# Tuning an antibody against the plant translation factor SUI1

The target was the protein translation factor SUI1 homolog from flowering plants: MSDLDSQVPSAFDPFAEANAEDSGAGAGSKNYVHVRVQQRNGRKSLTTVQGLKKEYSYNKILKDLKKEFCCNGTVVQDSELGQVIQLQGDQRKNVATFLVQAGLAKKESIKIHGF

The starting design was an antibody Fv: VH: EVQLVESGGGLVQPGGSLRLSCAASGFTFSNFDMNWVRQAPGKGLEWVGEIDSEEDGGTTHYAESVKGRFTISRDDSKNSLYLQMNSLKTEDTAVYYCARFIDLYYILRYPGEPMDPWGQGTTVTVSS VL: DIVMTQTPLSLSVTPGQPASISCKSSQSFSSENKQRLINWVLQKPGQSPQRLIYELSKRLSGVPDRFSGSGSGTDFTLKISRVEAEDVGVYYCMQSDKTNTFGQGTKLEIK

Here is the predicted structure of the unmutated complex.
């Protein structure tokens, strides 16, 4: 059996399913931006954004996202994924639209995950 | 060092009232949801309720067994959590813990922090 | 209200052997986001409780990798691959869907 889901690291990785999906597309060198929602508890959720270009200012992008969507957020550092933007609530659609309109990612380069 | 210290427990008659306090130190109290959990003698854990952080709206949520009788509040300027218990019943006899239940949002922000601090508890006895 | 039912309520294990604790919920946690609202808590003798597992299967800092959580729907499991003496105590499953609810607890003892 190929080990797509079972080989992801045991350390927390909010993009584990997306990485497993992308591992099967190894012909291209294309880097995706992953936008994922996760539950904090049954009342609250969290959106993460991973894979933006390293030369971008994540803190400025976060500031603009927080202002646009009236939510809290932070930039967190992951040892394998680099910088990850973390937003309060389910911001999947809003983030995807913002990234395309701001020229930070192409629509076809954005993968949206979660329920 | 992160610490939570409960106080205000004691003996009270059925129908009475009591106010518990929880003093927090070693972390930015205002950033976190806070919880009350109780444990009756010889029994398991029972969640009593929670109060959200200010950034999550500061709202309160209660177990059905205490709704309408207990009120959770916080004073972020004093790093303090409170439980006002009214109309007490013998079934409310328990050790009461305050606890910080950190969620995914904060686990990602603070990956090296101790996770869920709990106090040592304060005992409430409701008997005639 | 959601009820969490644990089995067994008591478990006696020889050191080095595995242990398994089951938790069944009265309502289904049918999506991955909902399943991540399942937690496990340990209360060691004479100590305050501490959370071991959050989001179904993730260990909090300092929790040994011999502890693992899994499950779906209404059925959830905590496994200890090799029980050690310091693992004694009462284990609770807990759900966090809008309110929090603990199971009755499972007392783990060493033979």
């Amino acid at each position: 059996m190929s080990d797509l889901d079972s080989q992801v690291p045991s350390a927390f990785d909010p993009f584990a399913e997306a990485n497993a999906e992308d591992s099967g597309a190894g012909a291209g060198s294309k880097n995706y931006v992953h936008v994922r929602v996760q539950q904090r508890n049954g009342r609250k959720s969290l959106t993460t954004v991973q894979g933006l270009k390293k030369e971008y200012s994540y803190n400025k992008i976060l500031k603009d996202l927080k202002k646009e969507f009236c939510c809290n957020g932070t930039v967190v550092q992951d040892s394998e994924l680099g910088q990850v933007i973390q937003l309060q609530g389910d911001q999947r659609k809003n983030v995807a639209t913002f990234l395309v309109q701001a020229g930070l990612a192409k629509k076809e380069s954005i993968k949206i995950h979660g329920f | 060092e992160v610490q939570l210290v409960e106080s205000g427990g004691g003996l009270v008659q059925p129908g009475g009232s009591l106010r518990l306090s929880c003093a927090a130190s070693g972390f930015t109290f205002s950033n976190f949801d806070m919880n009350w959990v109780r444990q009756a003698p010889g029994k398991g854990l029972e969640w009593v309720g929670e109060i959200d952080s200010e950034e999550d709206g500061g709202t309160t949520h209660y177990a059905e067994s205490v709704k309408g009788r207990f009120t959770i509040s916080r004073d972020d300027s004093k790093n303090s959590l409170y439980l006002q218990m009214n109309s007490l019943k013998t079934e409310d006899t328990a050790v009461y813990y305050c606890a910080r239940f950190i969620d995914l949002y904060y686990i990602l922000r603070y990956p090296g922090e101790p996770m869920d601090p709990w106090g040592q508890g304060t005992t409430v006895t409701v008997s005639s | 209200d959601i009820v969490m039912t644990q089995t067994p309520l008591s478990l006696s294990v020889t050191p080095g052997q595995p242990a398994s604790i089951s938790c069944k919920s009265s309502q289904s946690f049918s999506s991955e986001n909902k399943q991540r609202l399942i937690n496990w808590v340990l209360q060691k003798p004479g100590q305050s409780p501490q959370r071991l597992i959050y989001e179904l299967s993730k260990r909090l800092s300092g929790v040994p990798d011999r502890f693992s959580g899994s499950g779906s729907g209404t059925d959830f499991t905590l496994k200890i691959s090799r029980v050690e003496a310091e693992d004694v105590g009462v284990y609770y499953c807990m759900q966090s869907d809008k309110t929090n609810t603990f199971g009755q607890g499972t007392k783990l003892e060493i033979k």

The site centred on a basic stretch of the target, R40 to K44, which formed salt bridges with heavy D33, E50, D52, D56 and D103. Heavy L104 and Y105, in CDR-H3, lay against target L46 and its neighbours, while light N33 reached target F115.

The structures and all effects on binding came from a computational model, not from experiment. Binder residues are labelled heavy or light, with sequential numbering along each chain. Each variant was built on the working design and replaced it only if it ranked better.

## CDR-H3 and CDR-L1

Heavy L104M + heavy Y105E ranked far worse. The leucine had touched target F12, Q38 and L46, and the tyrosine target R40, L46 and Q86. The model could not place the variant reliably, but a charge beside nonpolar target L46 may have been costly.

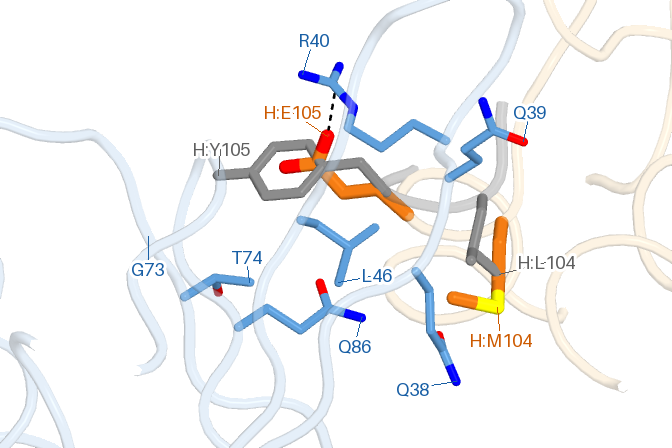
Heavy L104M and Y105E near target Q38, R40 and L46, with old side chains gray, new ones orange and target residues blue. Only one of the repeated predictions is pictured each time, with dashes for its possible hydrogen bonds; the description keeps to bonds found in a majority of the models.

Heavy L104F + light N33S was predicted to bind more weakly. No dependable pose emerged. The ring may have fitted poorly against target Q38 and L46, or the shorter serine may have fallen short of target F115.

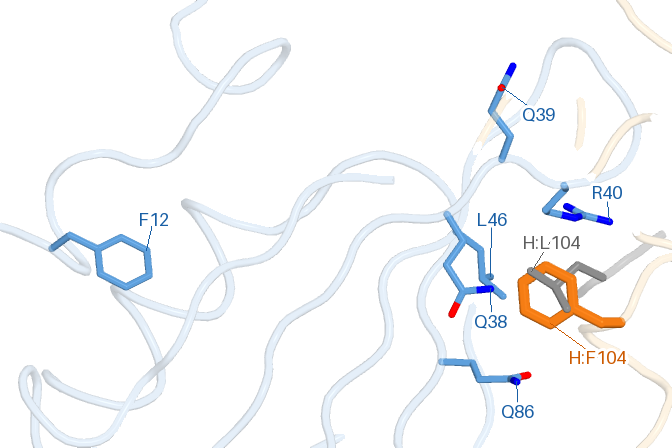
Heavy L104F beside target F12, Q38 and L46.

With heavy L104E + light N33Q + light K98Y, the modelled interaction got weaker. The mutations put a charge at a largely nonpolar contact, lengthened the amide facing target F115 and replaced a lysine lying along target R43. The pose was too uncertain to show which mattered.

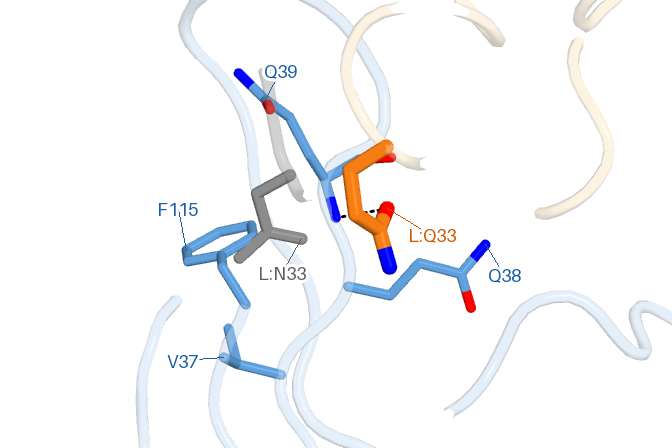
Light N33Q near target Q39 and F115.

Heavy R109K + heavy P114G + light S30Q was far less likely to bind, by the model. Of the original residues, only the arginine had a steady contact, with target T74. Swapping rigid proline for flexible glycine might have loosened CDR-H3, though there was no trustworthy pose to check.

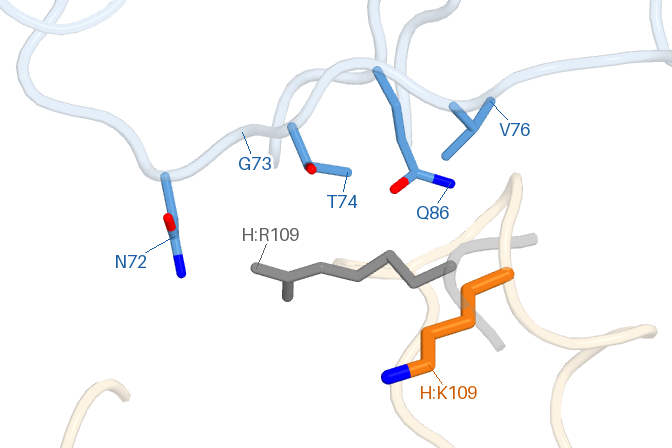
Heavy R109K, laid onto the earlier pose, near target G73, T74 and V76.

## Around target R40 to K44

Heavy E50Q + light S96L was predicted to be tolerated, with no gain. The pose shifted, and target R43 lost its salt bridge to heavy E50 and its contacts with heavy H61. Possibly in compensation, the leucine leaned on target N41 while keeping the backbone hydrogen bond to target G42, and light D97 hydrogen-bonded to target Q39.

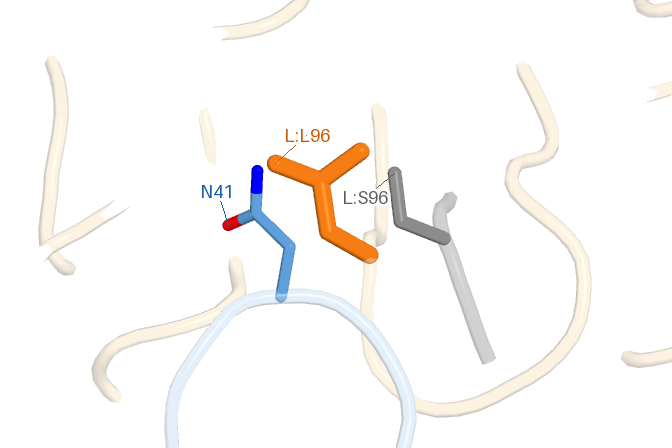
Light S96L beside target N41.

Heavy D56E + heavy D103Y + light Y54L ranked far worse. Both aspartates had paired with target R40, and heavy D56 also held target K44 and Q88. The variant could not be placed with confidence; removing one acid and lengthening the other plausibly spoiled the charge pairing.

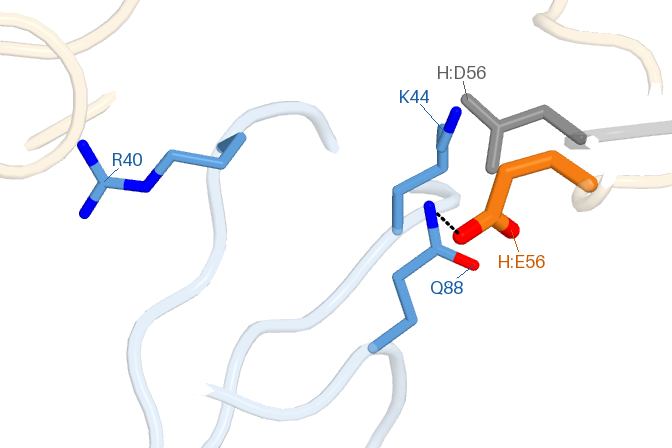
Heavy D56E with target R40, K44 and Q88.

## The CDR-H3 tip and the surrounding loops

Heavy Y105F + heavy R109H + light N33S was predicted to be damaging. It removed the hydroxyl from a ring lying against target R40 and Q86, and shortened the side chains meeting target T74 and F115. With the new pose unresolved, the cause stayed open.

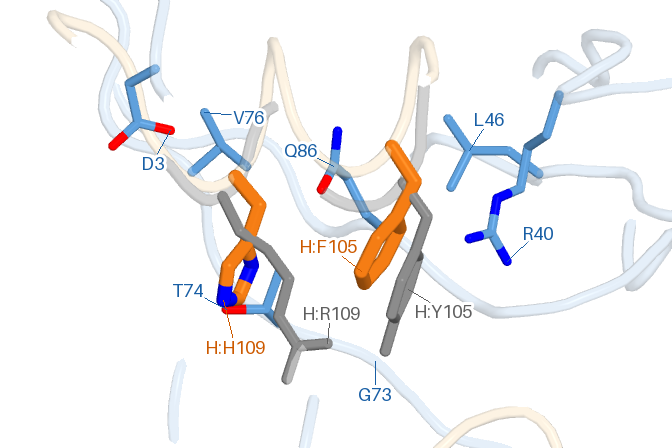
Heavy Y105F and R109H near target R40, L46, T74 and Q86.

Heavy L104I + heavy R109T ranked about level with the working design. Isoleucine traded the leucine's contacts for target R40, and heavy L108 left target F12. Threonine gave up target T74 but hydrogen-bonded to target Q86. Keeping an aliphatic side chain and adding a polar bond may have balanced the losses.

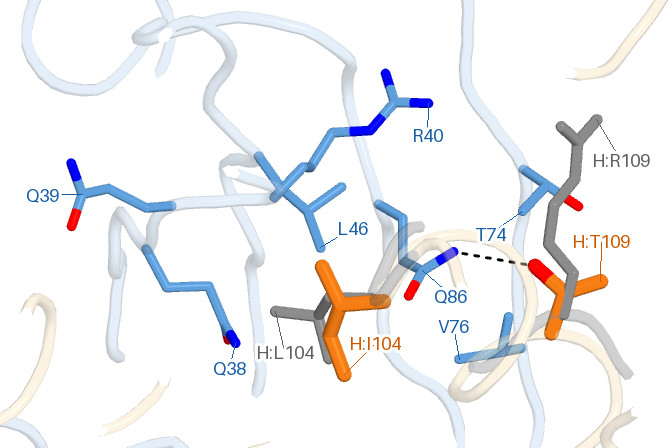
Heavy L104I and R109T among target R40, L46, T74 and Q86.

Heavy Y110F + light S30Q left predicted binding essentially unchanged. Neither position engaged the target consistently, before or after.

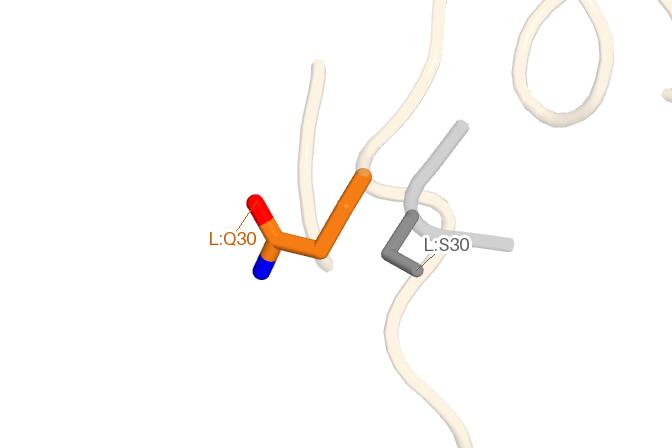
Light S30Q, with no target residue close enough to draw.

For heavy D33T + light N33L + light E55Q, the model predicted weaker binding. Threonine could not keep the aspartate's salt bridge to target K44, a plausible cost. However, the light mutations also changed the chemistry near target F115 and Q39, and no reliable pose separated these effects.

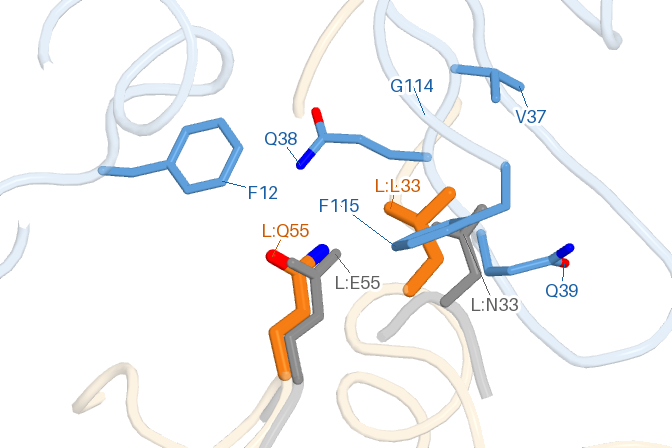
Light N33L and E55Q, laid onto the earlier pose, near target Q39 and F115.

## The CDR-H3 flanks and the light chain

Heavy I102L + heavy D116E + light S30E ranked better and became the working design. None of these positions held a lasting target contact, so the effect was probably indirect. In the shifted pose, heavy L104 packed against target R40 and bonded to it backbone to backbone, while heavy D33 hydrogen-bonded to target N41. Some contacts went, including the bond from heavy D56 to target Q88.

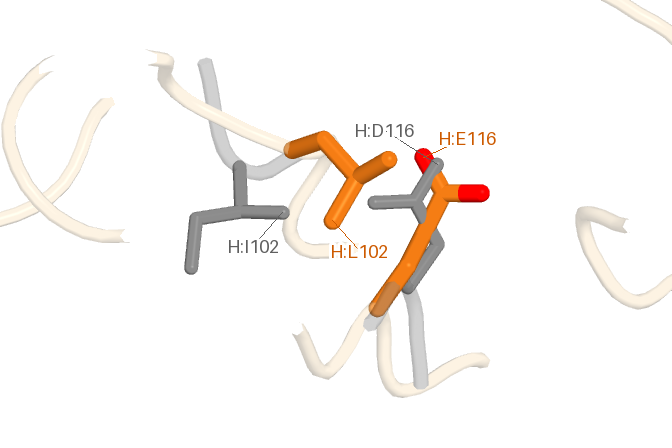
Heavy I102L and D116E, with no target residue in drawing range.

Heavy Y106L + light S96R was predicted to bind more tightly and was carried forward. Both positions only grazed the target, but the pose moved again. Heavy E55 and D56 gained hydrogen bonds with target Q88, and heavy L108 met target P14, while the previous variant's new contacts disappeared. The benefit may have come from this resettling.

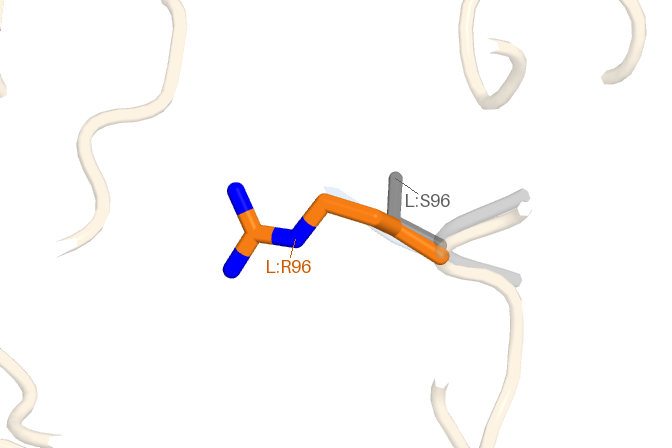
Light S96R, with the old binder laid onto the new pose and no target residue near enough to draw.

With heavy L104Y + heavy R109Q + light N33W, the modelled interaction got much weaker. The leucine had rested on target Q38 and L46, while the arginine and asparagine had hydrogen-bonded to the target backbone at G73 and Q39, respectively. No convincing pose remained, perhaps because the bulky rings did not fit.

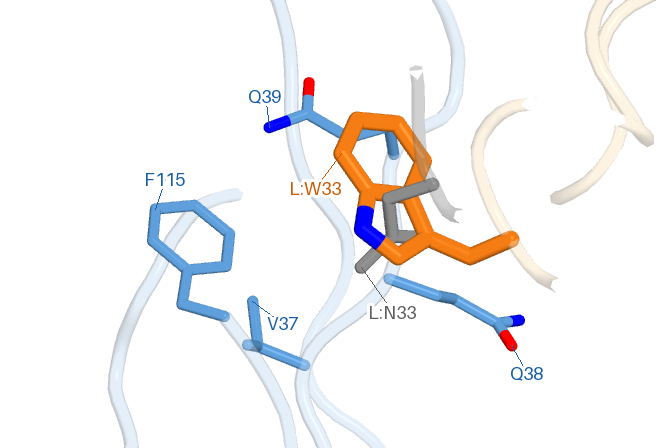
Light N33W beside target V37, Q39 and F115.

Heavy F101W + heavy Y110F + heavy M115F was predicted to be advantageous, and all three joined the working design. None made steady contact with the target, so the contacts did not explain the gain. Larger aromatic residues at the base of CDR-H3 might have braced the loop.

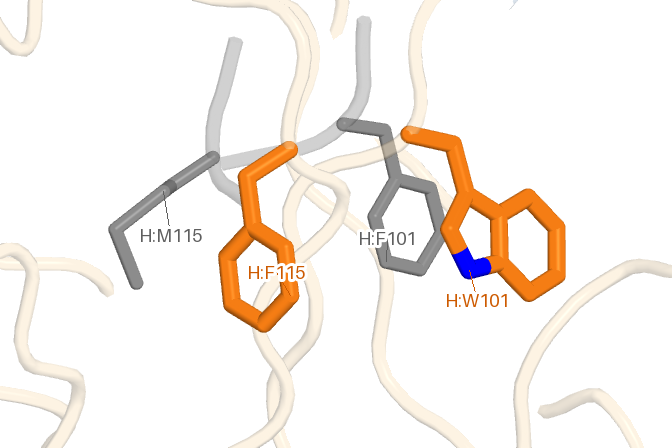
Heavy F101W and M115F, with no target residue close enough to show.

## Facing target L46, Q86 and Q88

Heavy Y105A + light N33F ranked far worse. Alanine still touched target R40 and L46 and kept the backbone hydrogen bond to target Q86, but the ring's packing against target Q86 and Q88 was gone. Heavy E55 and D56 lost their bonds to target Q88, and light F33 retained target F115 but not Q39. Either mutation could have contributed.

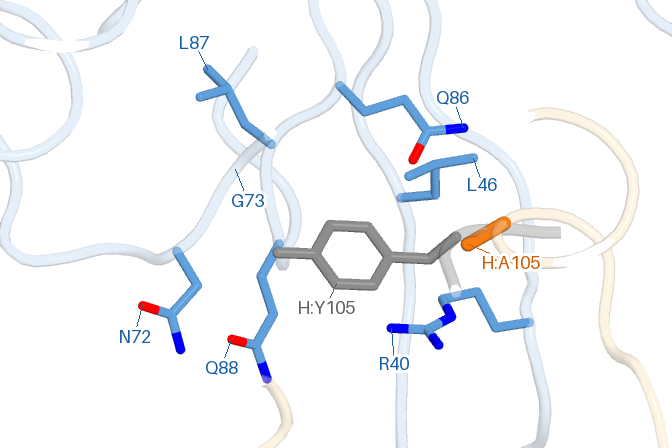
Heavy Y105A with target R40, L46, Q86 and Q88.

Heavy D56Q + heavy L102Y + heavy L104F was predicted to be severely damaging. Neutral glutamine could not form the salt bridges to target R40 and K44, and a ring replaced the leucine nestled against target P14, Q38 and L46. Both were plausible causes, although the model found no secure placement.

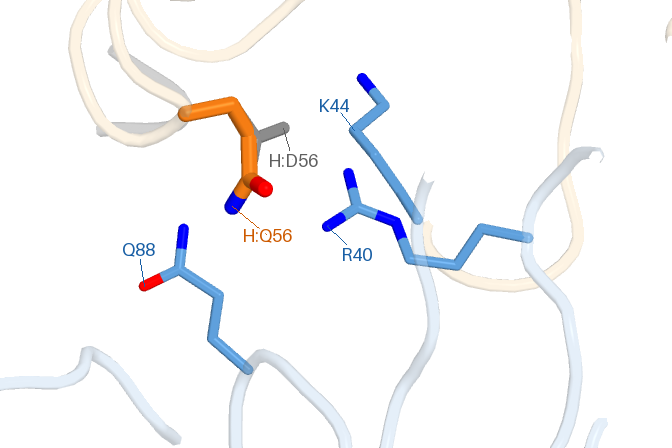
Heavy D56Q, laid onto the earlier pose, with target R40, K44 and Q88.

Heavy E55D + heavy L104E + heavy E116D was much less likely to bind, by the model. Heavy D55 hydrogen-bonded to target N72, but heavy E104 kept none of the leucine's packing. The pose shifted, parting heavy Y105 from target Q86 and heavy L108 from target P14. A carboxylate was probably a poor match for that largely nonpolar patch.

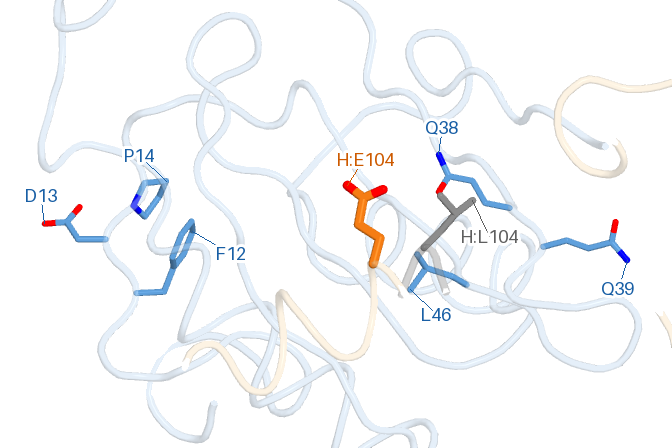
Heavy L104E near target P14, Q38 and L46.

## The whole interface

The best design carried heavy F101W + I102L + Y106L + Y110F + M115F + D116E and light S30E + S96R. It ranked far better than the start, with moderate confidence in its predicted interface.

Its sequence was: VH: EVQLVESGGGLVQPGGSLRLSCAASGFTFSNFDMNWVRQAPGKGLEWVGEIDSEEDGGTTHYAESVKGRFTISRDDSKNSLYLQMNSLKTEDTAVYYCARWLDLYLILRFPGEPFEPWGQGTTVTVSS VL: DIVMTQTPLSLSVTPGQPASISCKSSQSFESENKQRLINWVLQKPGQSPQRLIYELSKRLSGVPDRFSGSGSGTDFTLKISRVEAEDVGVYYCMQRDKTNTFGQGTKLEIK

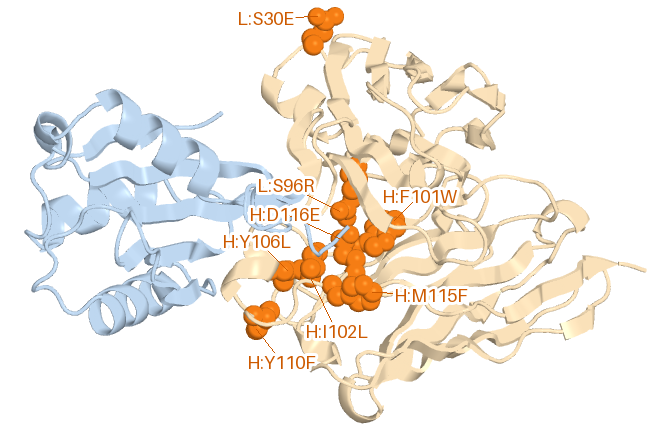
The final complex, with the target pale blue, the binder pale orange and side chains that differ from the start as orange spheres.

The predictions favoured acidic side chains facing target R40, R43 and K44, supplied by heavy D33, E50, D52, D56 and D103, although heavy E50 was replaceable in one combination. Next to these, they favoured a medium-sized aliphatic residue at heavy 104, tyrosine at heavy 105 across target L46, Q86 and Q88, and leucine at heavy 108 against target P14, F15 and V76. On the light chain, they favoured the small amide of N33 beside target Q39 and F115. Light 96 accepted quite different side chains, probably because it bonded to target G42 through its backbone.

The model disfavoured variants that put glutamate, methionine or an aromatic ring at heavy 104, or that replaced heavy D33, D56, D103, Y105 or light N33. Mutations always came in groups, so these preferences are inferences. The predicted gains came from keeping the main contact residues and changing positions beside them, mostly in CDR-H3, that touched the target little or not at all.